# Shaping a minibinder for a bacterial protein-tyrosine-phosphatase

The target is a protein-tyrosine-phosphatase from a Flammeovirgaceae bacterium.

Target sequence: MIKVLFVCLGNICRSPMAQAIFEHQINGTHLTNHFEVFSAGTTDYHIGAPPDPRTLSTLKSHGILFEHQAHQVNYSDINNYNYLIAMDHQNFVHLQNMKPISAMLMKMRYFDPVDKNSDVPDPYFGQNDGFETVYRILNRSIEGLILKLKEKHLS

Starting binder: QHFIPSMRLVEKALERGRKLYDAGGYTVDELVAKLIAEMKKEVGTEQEMSPDDRARFKELLENYLKRQ

Folding the sequences together gives this model.
């Protein structure tokens, strides 16, 4: 079982959306026998909270129902994952400073065929359409991630 | 147009809010107003945060202060 952890700041917007999209894209396929996905935050700001209502409404508008409680990434379990996928540069640096031994640390948009060098923007502050923008970025980037995971682990 | 702070700016404001709160003499509402004013000054804007974003910032500050 290959374990993938999506990481953002608060684990209420970007990383739970990424987890939900990944689960949705593999649902009903043989990939569920090989991959297990999780999400967490770098901070304790929202521990125990459900995803932001705007995260949930955006997912629902794309046919995805999701439940989650926010978690903070910690030293005791960081090496239980095979992949750590950071949403932005600050998340990446935080994870890098935890010195993971077992996991490959990567940024989410590395897998984005449109723009490999940008961060996934944090939609927490700002206009309503920021969540749809994040959804579109994550959906296509996760398609690329899943293709790469299949190629590396199932071929 | 509304002021939309970067999360780096917000994290800096939360740390400052902790120091001011621990020193005493401010309510949470006074800290929210003071920290927003400081963020606006740092970036050089007269634009206000939207009411929704102000409420989100207050909630974030409250959670930050509670977790220590």

Every structure and every effect on binding described here is a computed prediction, not a measurement.

## The ends of the binder

Is the starting design, our first template, improved by R8H, E59Q and R67W? It appears not; predicted binding worsens. The binder's R67 lies against target D44 and hydrogen-bonds to its backbone, while R8 and E59 only graze the target. Rigid tryptophan may be a poor substitute for arginine's flexible reach, but the mutant cannot be placed reliably, so the cause is uncertain.

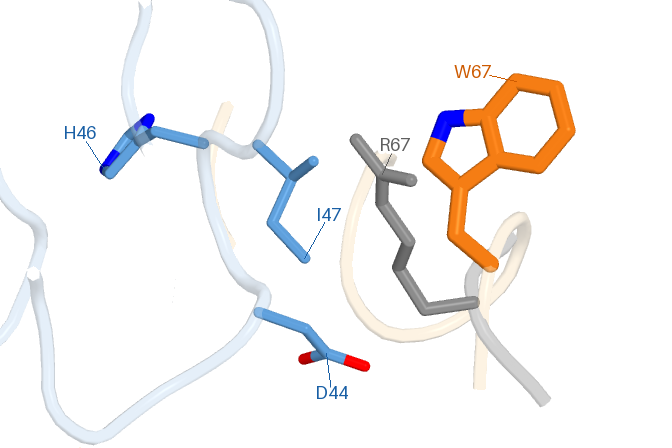
R67W is overlaid on the template's pose near target D44, H46 and I47, with the old side chain gray, the new one orange and target residues blue. In every panel, a dashed line is a polar contact in that particular model; the description keeps to bonds found in a majority of the models.

Do I4R and R67L reduce how well the binder holds on? Yes, the modelled hold is reduced. In the binder's opening loop, R4 meets target F125 and G126 just as I4 does. In helix 3, however, leucine cannot donate a side-chain hydrogen bond to target D44 and finds no lasting partner, making R67L the likelier cause.

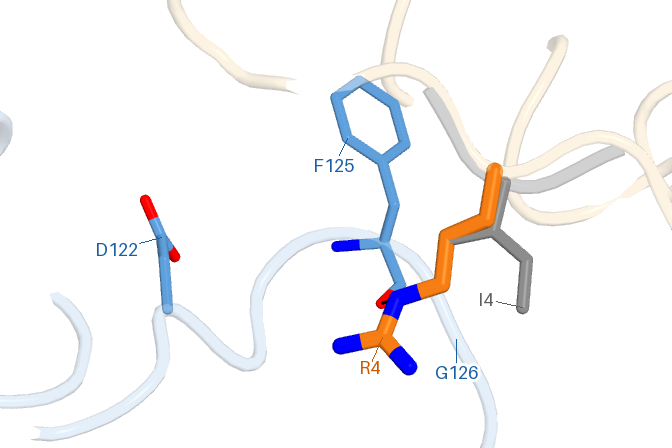
I4R is shown beside target D122, F125 and G126.

Does the mutant with M7R, V10A and R67E hold on more tightly? Seemingly not; its predicted grip loosens greatly, and its position is uncertain. In helix 1, the template's M7 and V10 give target F125 a nonpolar surface, which these replacements make charged and smaller. R67E also puts an acid near target D44. Any of these could contribute.

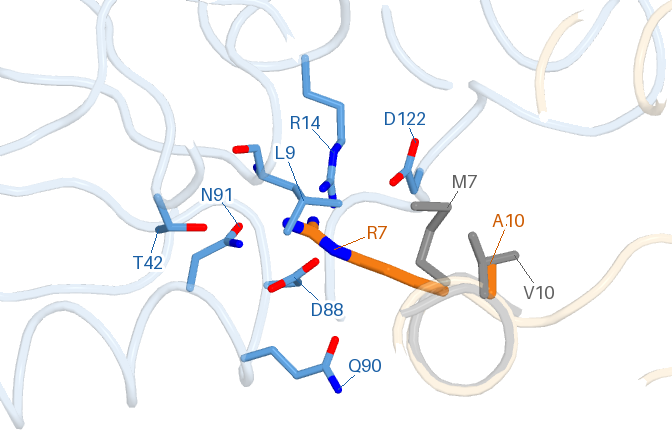
M7R and V10A are overlaid on the template's pose, with target residues including L9, Q90 and D122.

## Around the target's Y45 and F125

Which way does binding move with L14V and Y64R? It is predicted to stay about level, so the template is kept. Binder L14 in helix 1 and Y64 in helix 3 both rest against target Y45, as do their replacements. Binder E11 and N63 also settle against target L9 and Y45, respectively. Position 64 apparently can do without an aromatic ring.

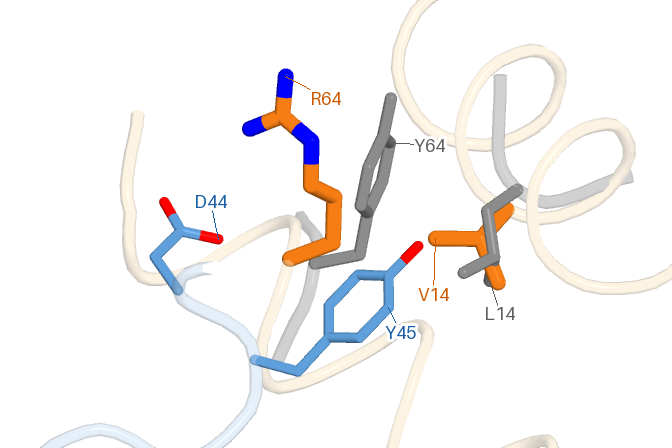
Y64R and L14V are shown with target D44 and Y45.

Is the binder improved by E59D and L60G? It appears not; computed binding worsens, and no dependable bound arrangement emerges. In helix 3, L60 leans on target Y45, while E59 just brushes target Y124. Glycine removes the nonpolar side chain and tends to destabilize helices, a plausible explanation, although the shorter acid may share the blame.

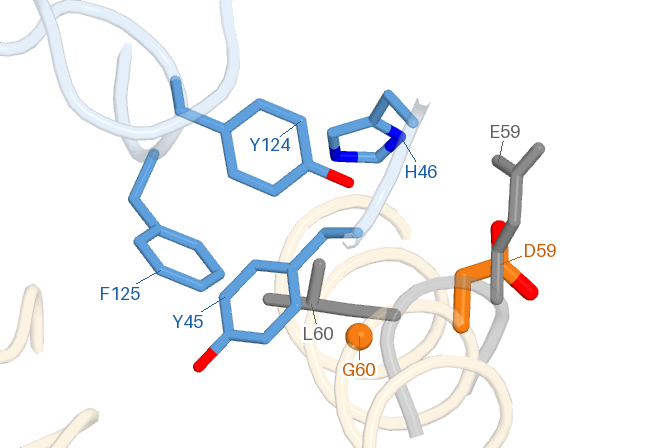
L60G and E59D are shown with target Y45, H46, Y124 and F125.

Do E11D and D53E weaken the hold? Yes, the predicted hold is much weaker, and the binder's placement is unclear. The template's D53, in helix 3, touches target F125 and hydrogen-bonds to the backbone of target G126; E11 makes only glancing contacts. Both replacements preserve charge, so side-chain length may matter, perhaps because glutamate overshoots that bond.

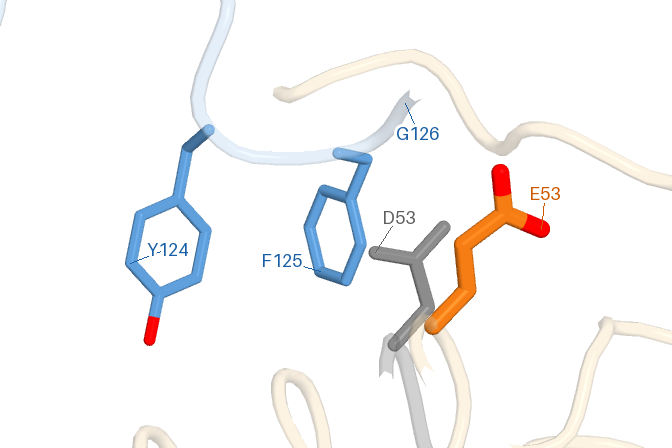
D53E is shown beside target Y124, F125 and G126.

## The target loop from D44 to I47

Does the mutant with Y64P and R67K grip more tightly? Seemingly yes; predicted binding improves, and this becomes the template. P64 keeps tyrosine's contact with target Y45 and adds target D44, while K67 bonds to the backbone of target I47 instead of D44. In helix 1, R18 gains a salt bridge to target D44, and R8 and E11 close in on target Q90 and L9. Proline often bends or ends a helix, which here might let the binder sit differently.

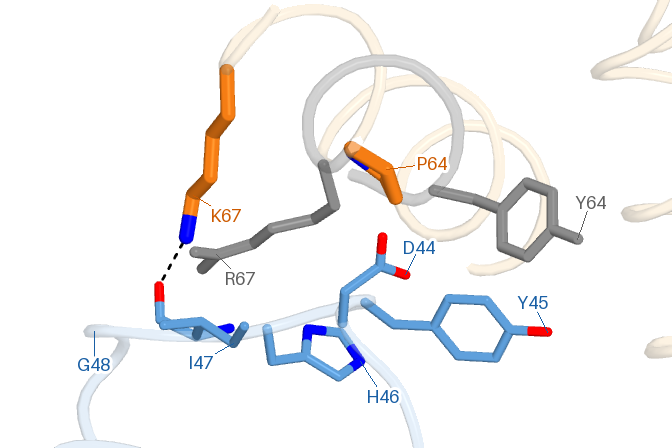
R67K and Y64P are shown along target D44 to G48, with the old binder overlaid on the new pose.

In which direction do E11M and K67R move binding? Upward, by prediction, and both enter the template. M11 offers target L9 a nonpolar partner, probably a better match than glutamate. The restored R67 bonds to the backbone of target D44 while lying against target I47. Binder M7 also trades target D122 for Y124, and binder P5 slips off target F125. Neither replacement can be credited alone.

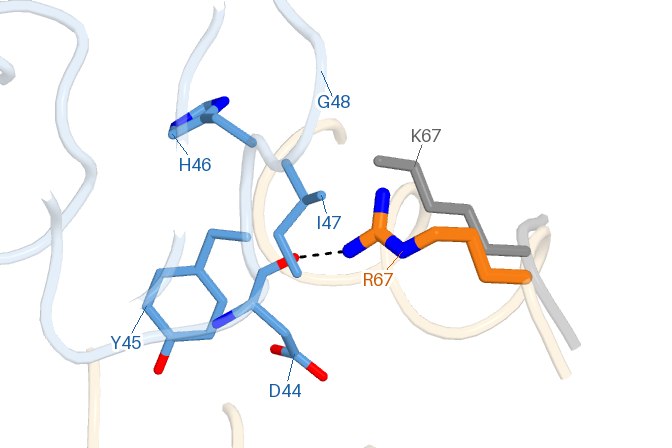
K67R is shown along target D44 to G48.

Is the binder improved by M7I and P64T? It appears not; modelled binding is far worse. Branched I7 keeps target L9 and F125 but loses target Y124, which the longer methionine reaches. T64 leaves target D44 and only skims Y45. Binder P5 regains target F125, but R18 loses its salt bridge, suggesting that proline may help position this part of the interface.

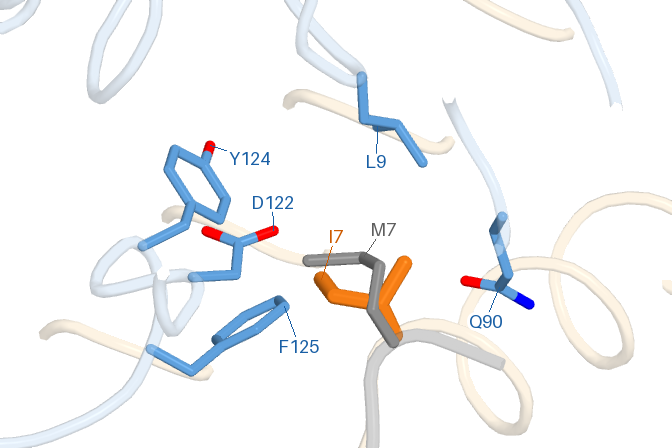
M7I is shown among target L9, Q90, D122, Y124 and F125.

Do R18F and L60F loosen the hold? Yes, the expected hold falls sharply. F18 meets target Y45 but cannot form arginine's salt bridge with target D44. F60 keeps leucine's contacts with target Y45, H46, Y124 and F125 and adds L9, yet binder N63 loses its bond to the Y45 backbone and binder P64 parts from D44. The lost charge or the added bulk may unsettle the fit along this loop.

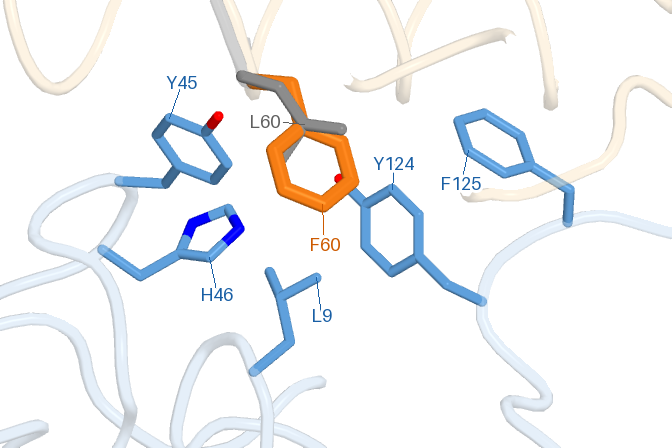
L60F is shown among target L9, Y45, H46, Y124 and F125.

Does the mutant with R8P, P51A and N63G hold on more firmly? Seemingly yes; computed binding improves, and all three join the template. In helix 1, P8 retains only a trace of arginine's contact with target Q90. In helix 3, position 51 has no stable target partner before or after, and G63 gives up asparagine's hydrogen bond to the backbone of target Y45. The contacts do not explain this gain.

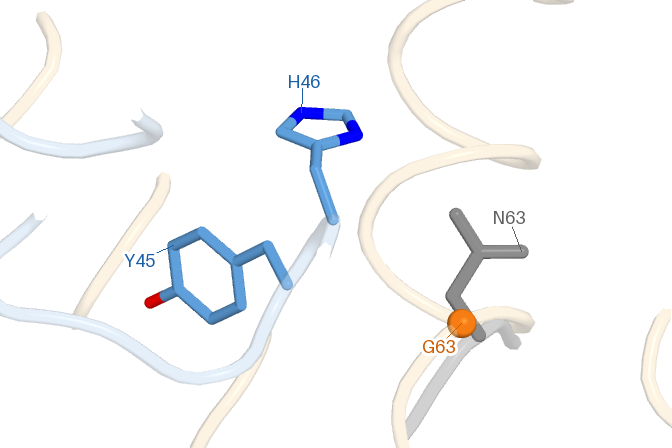
N63G is shown beside target Y45 and H46.

## Between the target's Y124 and D44

Which way does binding go with V10I and R56H? Steeply downward, the prediction says. I10 still touches target F125. H56 escapes arginine's closeness to the positive target R54 and bonds to target D122, but the binder's backbone bond to target Y124 disappears. Binder I4, M7 and E59 also lose target F125, Y124 and H46, respectively. These losses may outweigh any relief from repulsion.

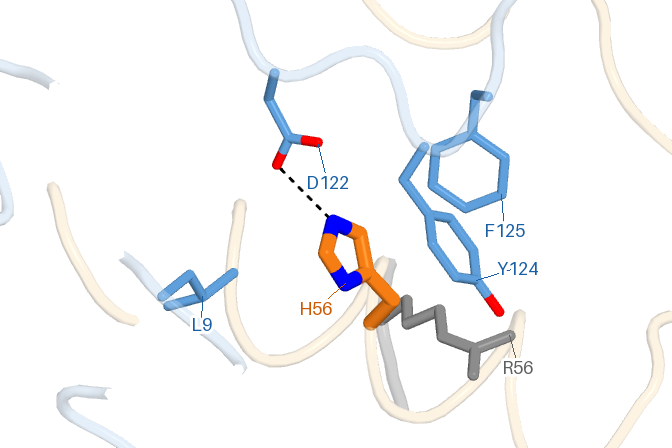
R56H is shown near target L9, D122, Y124 and F125, with the old binder overlaid on the new pose.

Is the binder improved by L14F and E59D? It appears not; predicted binding worsens greatly. The template's E59 reaches target H46, whereas the shorter D59 merely grazes target Y124. F14 stays against target Y45, as leucine does, but binder P64 loses target D44. Too little reach at 59 or too much bulk at 14 could be responsible.

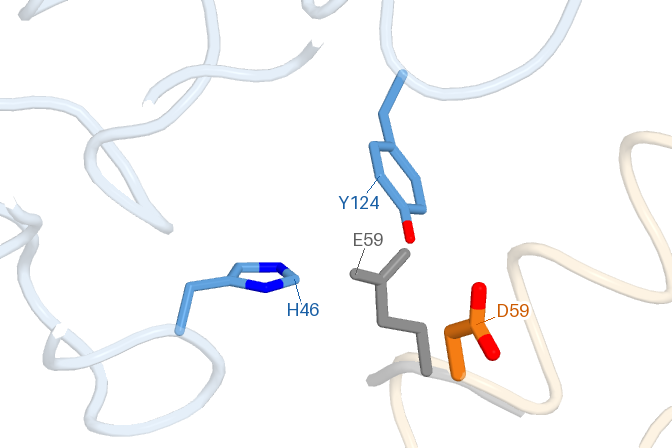
E59D is shown with target H46 and Y124.

Do M11D and R67S reduce the hold? Yes, the computed hold is far weaker, with no trustworthy placement of the binder. Aspartate puts a charge where M11 covers the nonpolar target L9. Serine is probably too short to copy R67, which in this template bonds to the backbones of target D44 and I47.

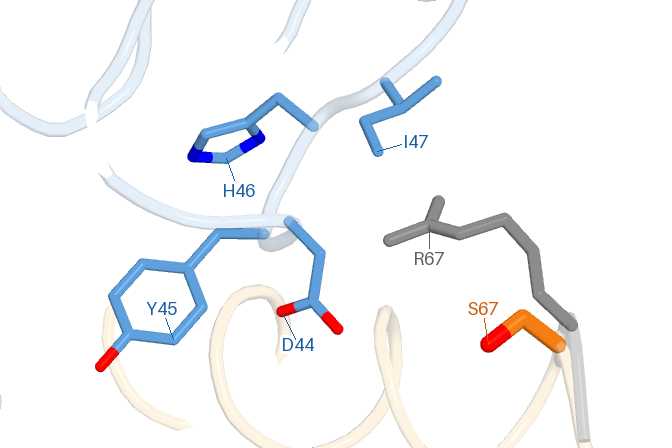
R67S is shown beside target D44, Y45, H46 and I47.

Does the mutant with R56K and G63K cling more tightly? Seemingly not; its modelled grip is much looser. K56 stays near the like charge of target R54 but no longer nestles against it, and the backbone bond to target Y124 is gone. K63 hydrogen-bonds to target H46 and the Y45 backbone, and helix 1 picks up contacts. However, binder R18 loses its salt bridge, and binder E59 and L60 leave H46. The new contacts may displace more useful ones.

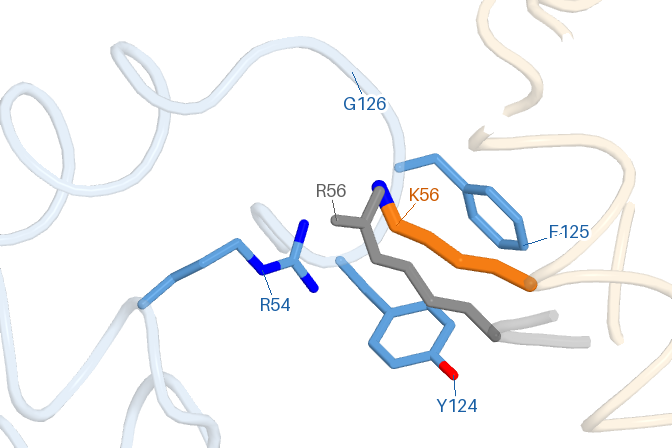
R56K is shown with target R54, Y124, F125 and G126.

In which direction do R18Q and R67S take binding? Far downward, by prediction, so the template stays. Neither new side chain keeps a steady partner: R18's salt bridge to target D44 and R67's bonds to the target backbone are lost. Binder E59 and P64 also release target H46 and D44, suggesting that one or both arginines secure the binder along this loop.

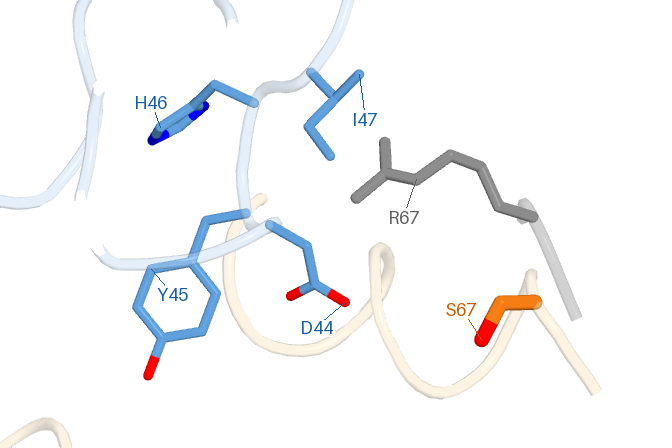
R67S is shown along target D44 to I47.

## What the target wants from a binder

The best design carries R8P, E11M, P51A, N63G and Y64P. It is predicted to bind far better than the starting binder, and its interface is modelled with confidence.

Its sequence: QHFIPSMPLVMKALERGRKLYDAGGYTVDELVAKLIAEMKKEVGTEQEMSADDRARFKELLEGPLKRQ

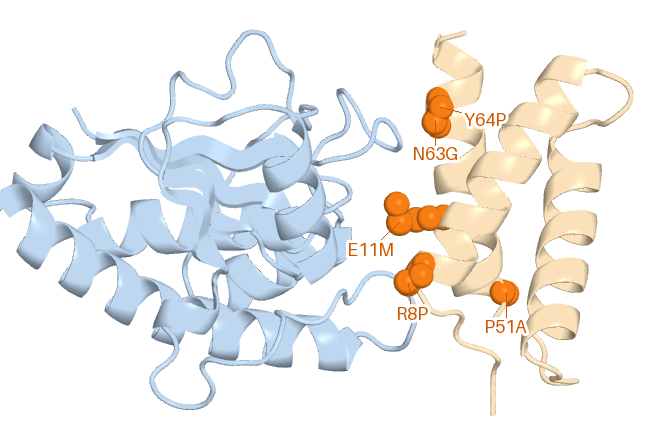
The whole final complex is shown with the target pale blue, the binder pale orange and side chains that differ from the start as orange spheres.

The predictions favor a nonpolar surface around target F125, supplied by binder I4, P5, M7, V10, M49, F57 and L60. They also favor flexible methionines at binder positions 7 and 11 against target L9, and leucines at 14 and 60 against target Y45. Because the replacements come in groups, each preference at a single position is an inference.

Along the target loop from D44 to I47, the favored binder has R18 for a salt bridge, R67 for hydrogen bonds to the backbone, the long acid E59 beside target H46, and compact P64 against target D44 and Y45. At the target's Y124 to G126 loop, it keeps the short acid D53 for the backbone of G126, and R56 against Y124 despite the nearby target R54.

The predictions disfavor mutants that put a charge at binder position 7, aspartate at 11, phenylalanine at 14 or 60, or glycine at 60. They likewise disfavor those that give up arginine at 18 or 56, or the positive charge at 67. New contacts do not reliably improve predicted binding, especially when existing contacts with these two target loops are lost in exchange.